# Designing an antibody Fv against a HicB family antitoxin

The target is a toxin-antitoxin system HicB family antitoxin from Actinomycetes, or possibly one domain of it.

Target sequence: MSKAVGTPRLADRFSYSVSYSTDDGSFVATVAEFPSLSWIAEERRAAEDGLVAVVEEVLLDMEHSGESVPQPFGERVFSGKFNLRLPTSLHRELALRAEREHQSLNTVVVSLLSRRT

Starting Fv, numbered sequentially along each chain: VH: DVQLQESGPSLVKPSQTLSLTCSVTGDSKTSGFSSWIRKFPGNRLEYMGYVLSKGSTDYNPSLKSRISITRDTSKNQYYLDLNSVTTEDTATYYCANGLPAYWGQGTLVTVSA VL: DIVLTQSPATLSVTPGNSVSLSCRASQSINDQLHWYQQKSHESPRLLIKYVSSRVSGIPSRFRGRGRGTRFRLSINSVETEDFGMYFCQQLISGPLTFGGGTKLEIK

Modelled complex:
Amino acid sequence: MSKAVGTPRLADRFSYSVSYSTDDGSFVATVAEFPSLSWIAEERRAAEDGLVAVVEEVLLDMEHSGESVPQPFGERVFSGKFNLRLPTSLHRELALRAEREHQSLNTVVVSLLSRRT
Amino acid sequence: DVQLQESGPSLVKPSQTLSLTCSVTGDSKTSGFSSWIRKFPGNRLEYMGYVLSKGSTDYNPSLKSRISITRDTSKNQYYLDLNSVTTEDTATYYCANGLPAYWGQGTLVTVSA
Amino acid sequence: DIVLTQSPATLSVTPGNSVSLSCRASQSINDQLHWYQQKSHESPRLLIKYVSSRVSGIPSRFRGRGRGTRFRLSINSVETEDFGMYFCQQLISGPLTFGGGTKLEIK
């Protein structure tokens, strides 16, 4: 097992995903920070490697054009707080549930979201 | 910037192997895609395949049984070998880098008895 | 393989007029399409990246649009240096494939 030496290149720090697509009959790589980019290949490793190479090219192009590059998601800080807007009927349903269960609205919402994630 | 130059024979006989070299000069800031592309008489371009800096290759299925693209990182070169050529392989061959942003000048290869 | 079909094969235009070149993909390629220009006795030149992003130095009269399977390259007020071949290329899957090309020629 080789030891890490320094910081990986920026292209390697983005949030890559590879999944098999039955529609395409192949592996599809995507990267969260560049949602318009994907790469399709017959093998999982080839799909990821191809997309990393595309991202490297895009980063070089952005550097030469003076464009700002996105920050990798894994390097961002999330507070856990955000504003939520709901349809009024859903808001009422959640408030009624919170009342029946003797819990805060926030707790009910977090509980329901946790079940689905 | 990056400059690419093709080298190799301009005439090859049918059934032989066409071997070309791409020499890459300039910055080491090149894309991982090292590719070969050819242009047939009649102005049709065909992407032949690539080799990535990590060694992975991908070839045009029409050529998959006959093509090999390899690289030598110590020499900043990569190579095309196309086996069992016919007159239909007569074309201008380009090496290219990026997807692709950088192209060589091209070298005409004629396949003729 | 992803097939790109370019039309028309040849487009004759008087300088000063505007044209539009078509590229159609056999399956969705999202926005992963490049446009190239190739003049006589020259190597291809990358004009537009990812459907609509002009490469540095490319005049604003070149504009790309489209998404999914249908793409167009527009050239407003064609100039004499614009004549030559134009190719689209998909970049979503290896091997990367080109369209058959459109020849832009003087009318």

All structures and effects described here come from computer prediction, and real binding may differ.

## Around target D49 and D61

Q: What does VH K54→S do in CDR-H2?

A: Predicted affinity is essentially unchanged. VH K54 forms a salt bridge with target D49, whereas serine makes no lasting contact, so this charge pair seems to contribute little. The starting design remains the current lead.

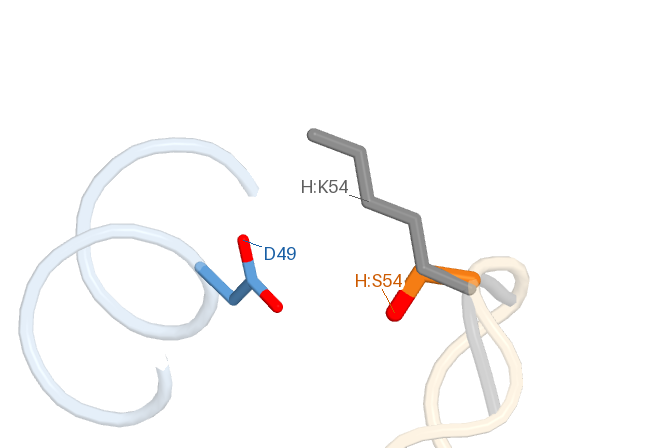
VH K54→S beside target D49, with the old side chain in gray, the new one in orange and target residues in blue. Here and below, any dashes link polar atoms that lie close in one sampled model; a bond that most other predictions lack is treated as absent in the text.

Q: How does a candidate with VL K49→H and VL L96→F fare?

A: The modelled interface deteriorates sharply. In the current lead, framework residue VL K49 forms a salt bridge with target D61, and VL L96 in CDR-L3 rests against target W39. The candidate cannot be placed reliably on the target. Histidine is shorter than lysine and mostly uncharged, and phenylalanine may crowd W39, so either could be responsible. Neither is kept.

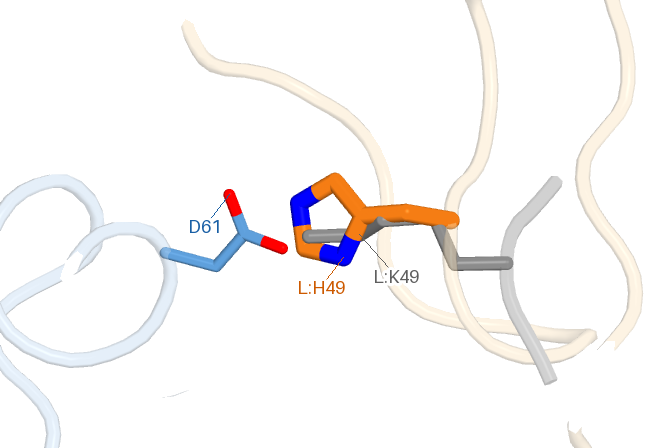
VL K49→H near target D61.

Q: And VH S56→Q together with VL K49→R?

A: The modelled interaction is about as strong as before. Glutamine in CDR-H2 preserves the serine's hydrogen bond to target D49 and adds some packing there, while VL Q32 loses a hydrogen bond to target S38. Arginine, long and positive like lysine, maintains the salt bridge with target D61. The current lead stays.

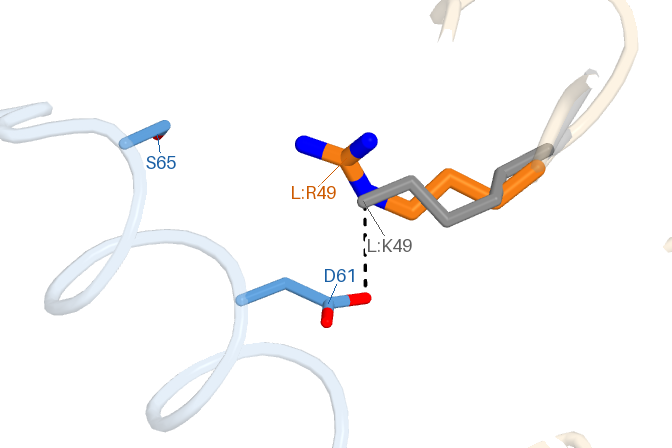
VL K49→R with target D61 and S65.

## CDR-H1 and the target helix

Q: What follows from VH T30→W plus VH F33→I?

A: The pair is predicted to diminish binding, and is dropped. VH T30 only grazes target L60, but VH F33 lies against target W39, A53 and V54. Isoleucine may cover that hydrophobic patch less well, or tryptophan may be too bulky. The new pose is too uncertain to say.

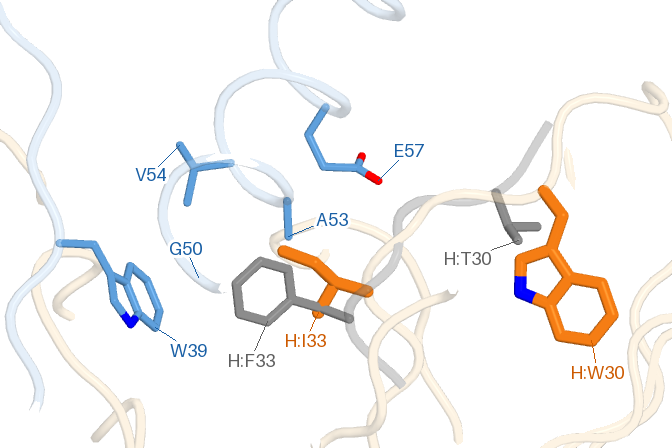
VH F33→I and VH T30→W with target W39, G50, A53, V54 and E57.

Q: What about VH G32→E with VL N30→G?

A: The modelled interface improves, and this candidate becomes the current lead. VH G32 only brushes target E56. Glutamate forms a salt bridge with target R9, lies along helix residues A53, E56 and E57, and makes a backbone hydrogen bond to E57, although its charge sits close to that of E56. In CDR-L1, glycine gives up the asparagine's faint contact with target S36 and S38.

Nearby, VH F33 trades target W39 for packing and a backbone hydrogen bond at E57, VH K29 reaches target H64, and VH L52 and S56 let go of target D49. The new contacts point to the glutamate, but this candidate cannot separate the two mutations.

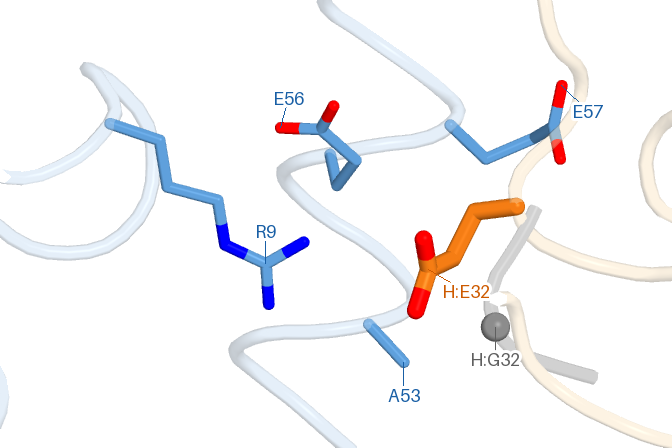
VH G32→E with target R9, A53, E56 and E57.

Q: What happens with the shorter acid, VH E32→D?

A: Predicted affinity is much lower, so glutamate stays. The pose shifts, and aspartate loses the salt bridge to target R9 and the helix packing while remaining near the negative charge of target E56. VH F33 leaves target E57 and returns to W39. Charge alone is apparently not enough without glutamate's reach.

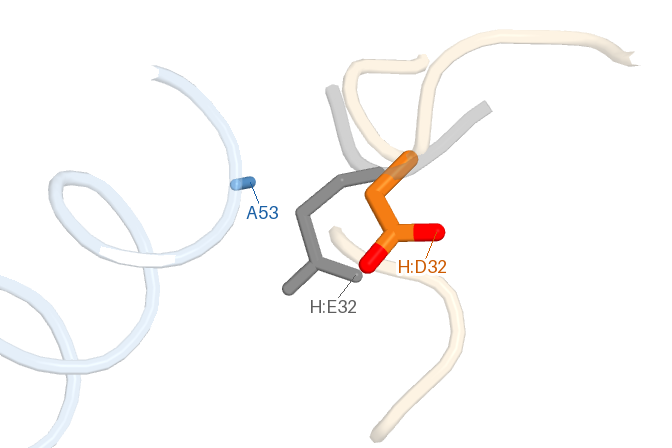
VH E32→D near target A53, with the old binder overlaid on the new pose.

Q: How do two arginines, VH F33→R and VH Y50→R, affect the interface?

A: The modelled interaction gets far weaker, and both are discarded. In a shifted pose, VH R33 touches target E56 in place of the phenylalanine's A53, V54 and E57. VH R50 in CDR-H2, like the tyrosine, makes only glancing contact. VH K54 gains a salt bridge with target D12, but VH E32 loses packing on the helix. Despite the surrounding acids, this patch probably suits a nonpolar ring better than added charge.

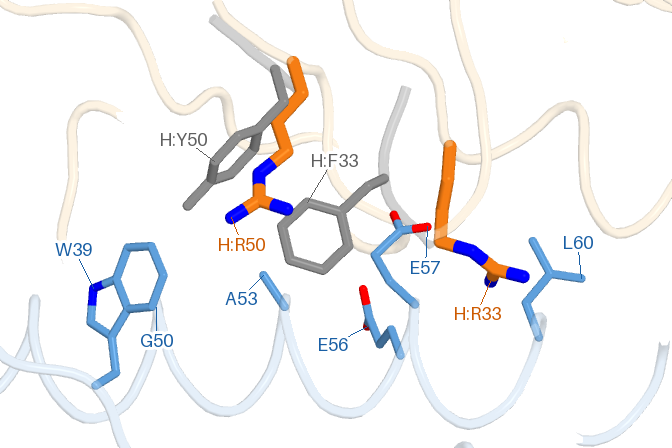
VH F33→R and VH Y50→R with target W39, G50, A53, E56, E57 and L60, the old binder overlaid on the new pose.

## The loops facing target W39 and the helix

Q: What is the effect of VL G94→Y in CDR-L3?

A: It is predicted to diminish binding severely, and is set aside. The glycine just grazes target W39, and with tyrosine no dependable pose emerges. There may be too little room for a large ring.

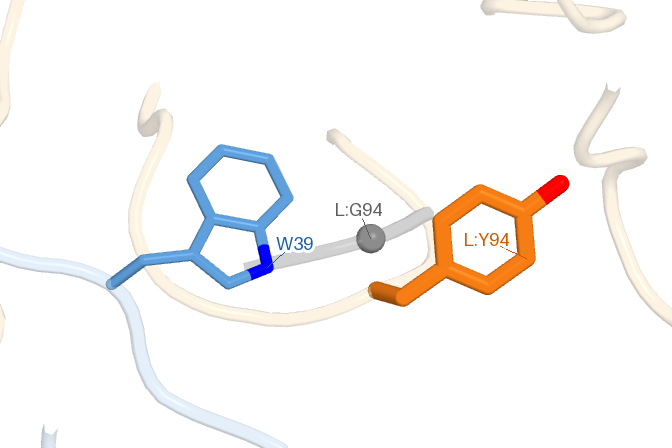
VL G94→Y near target W39, with the variant overlaid on the earlier design's pose.

Q: Where do VH L52→F and VH K54→Y take the design?

A: The modelled interface deteriorates greatly, so the current lead stands. There, VH L52 packs against target A53, and VH K54 now sits near the like charge of target R9. Tyrosine would remove that repulsion, yet the candidate has no well-defined pose. Added bulk at either CDR-H2 position is a possible cause.

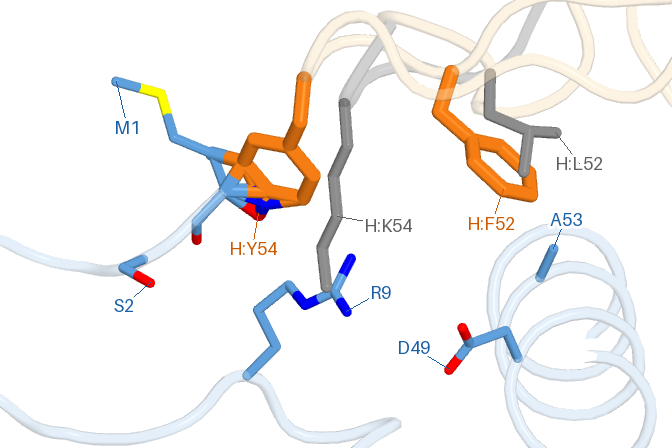
VH L52→F and VH K54→Y with target M1, S2, R9, D49 and A53.

Q: What comes of pairing VH T30→Y with VH L99→V?

A: Predicted affinity is lower, and neither is retained. Where threonine hardly meets target L60, tyrosine packs against target E57 and D61 and hydrogen-bonds to D61. In CDR-H3, valine replaces the leucine's packing on E57 with a backbone hydrogen bond. Meanwhile VH E32 loses its hold on E57, which may cost more than the new contacts supply.

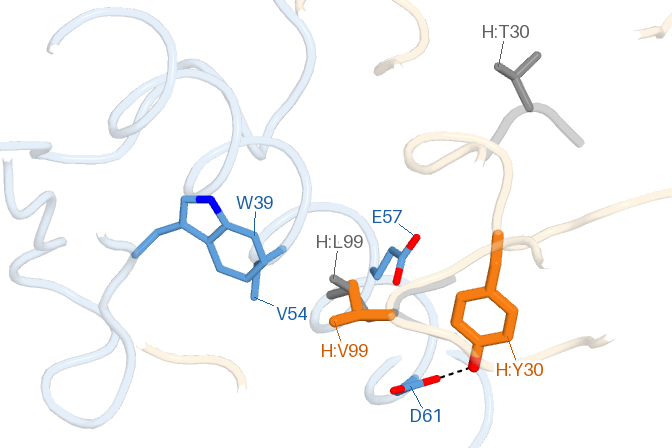
VH T30→Y and VH L99→V with target W39, V54, E57 and D61, the old binder overlaid on the new pose.

Q: What if VH F33→Y is combined with VL K49→H?

A: The modelled interaction gets much weaker, leaving the current lead in place. The binding position becomes uncertain. Tyrosine adds a polar hydroxyl to the ring facing target A53, V54 and E57, and histidine may forfeit the salt bridge with target D61. Both candidates carrying VL H49 fare badly, but each has a second mutation.

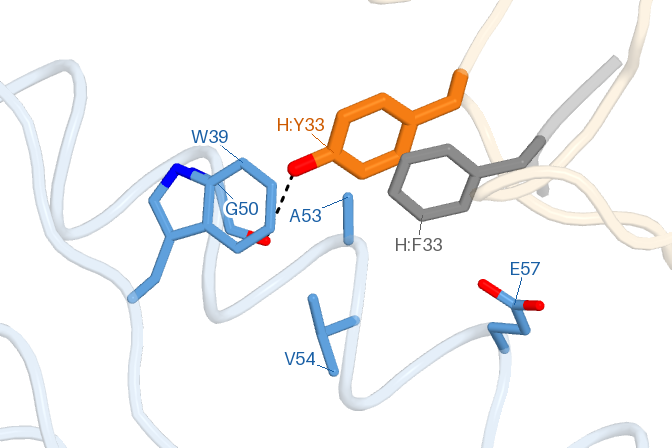
VH F33→Y with target W39, G50, A53, V54 and E57.

Q: What does the reversal VH E32→G show?

A: Predicted affinity falls steeply, so glutamate is kept. The salt bridge with target R9 and this residue's helix packing disappear, and VH F33 again moves from target E57 to W39. Since VL G30 is still present, this isolates the glutamate as important to the current lead.

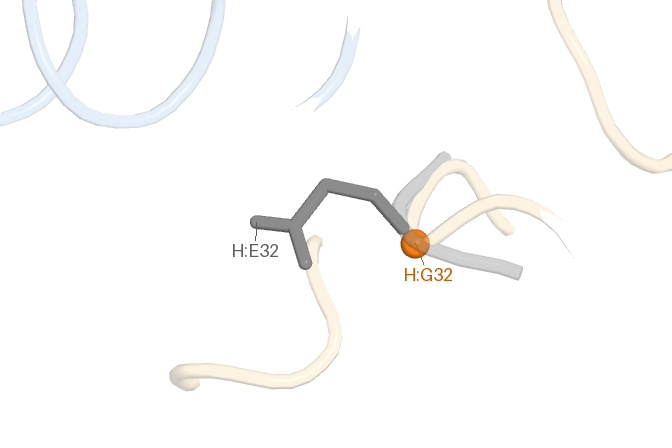
VH E32→G, with the old binder overlaid on the new pose and no target residue close enough to draw.

## The VL loops and the edge of CDR-H2

Q: How does VL G94→A compare?

A: This mutation is predicted to boost binding, and gives a new current lead. Alanine's methyl group packs against target W39, which glycine scarcely reaches. Together with the tyrosine result, this suggests a small gap that suits a small side chain.

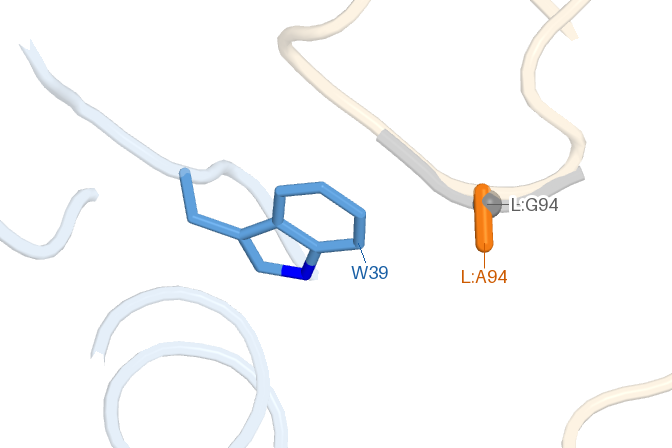
VL G94→A beside target W39.

Q: What does VH D58→Y change?

A: The modelled interface is much the same. Neither aspartate nor tyrosine holds a contact with the target from this CDR-H2 position, which likely explains the indifference. The mutation is not adopted.

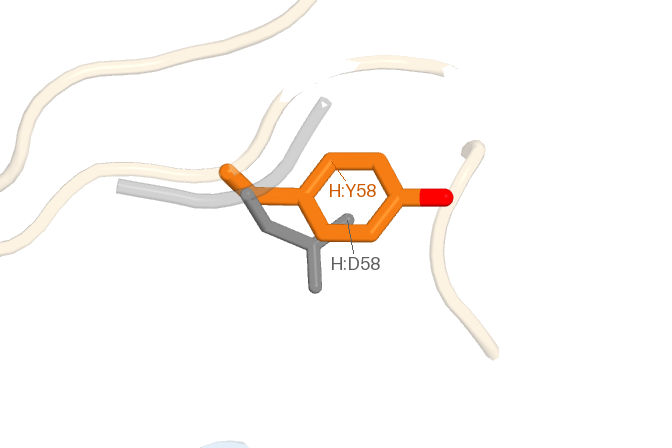
VH D58→Y, with no target residue close enough to draw.

Q: And VL Q32→N in CDR-L1?

A: Predicted affinity holds roughly steady, and glutamine stays. VL Q32 packs against target L37 and S38 and hydrogen-bonds to the side chain and backbone of S38. The shorter asparagine retains only the side-chain bond. Elsewhere, VH K29 gains packing on target L60 and VL I92 on S38, while the VH E32 salt bridge to R9 and the VL A94 contact with W39 lapse. The contacts do not explain why these changes balance.

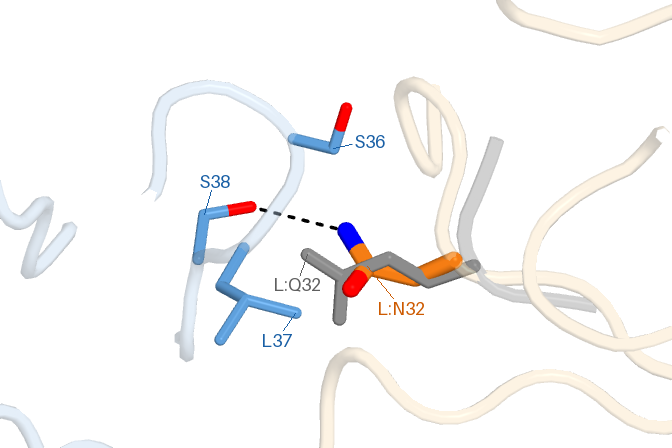
VL Q32→N with target S36, L37 and S38.

## What the target asks of a binder

The best design carries VH G32→E, VL N30→G and VL G94→A. Its predicted binding is far stronger than the starting design's, with moderate confidence in the modelled interface.

Final Fv: VH: DVQLQESGPSLVKPSQTLSLTCSVTGDSKTSEFSSWIRKFPGNRLEYMGYVLSKGSTDYNPSLKSRISITRDTSKNQYYLDLNSVTTEDTATYYCANGLPAYWGQGTLVTVSA VL: DIVLTQSPATLSVTPGNSVSLSCRASQSIGDQLHWYQQKSHESPRLLIKYVSSRVSGIPSRFRGRGRGTRFRLSINSVETEDFGMYFCQQLISAPLTFGGGTKLEIK

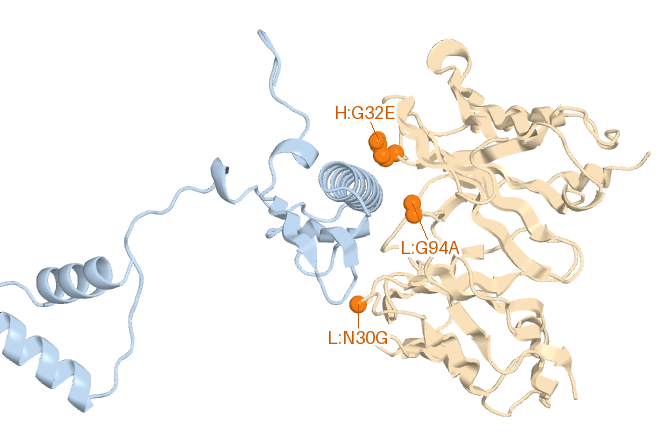
The final complex, with the target in pale blue, the binder in pale orange and side chains that differ from the start as orange spheres.

On the target helix, the predictions favor glutamate at VH 32, long enough to lie along A53, E56 and E57 and reach toward R9. They also favor keeping the nonpolar VH F33, L52 and L99 against that helix, and lysine or arginine at VL 49 opposite target D61, although these positions are changed only alongside others.

On the target strand, they favor a small alanine at VL 94, joining VL L96 against W39. VL I92 and S93 hydrogen-bond to the backbone of target I40, VL Y50 rests on target L37, and either amide at VL 32 can bond to target S38. VH 58 tolerates tyrosine, and VH 54 tolerates serine in the starting design.

The predictions argue against aspartate or glycine at VH 32 and tyrosine at VL 94. With less certainty, they also disfavor replacing VH F33, histidine at VL 49, and added aromatic bulk at VH 30, 52 and 54 or VL 96.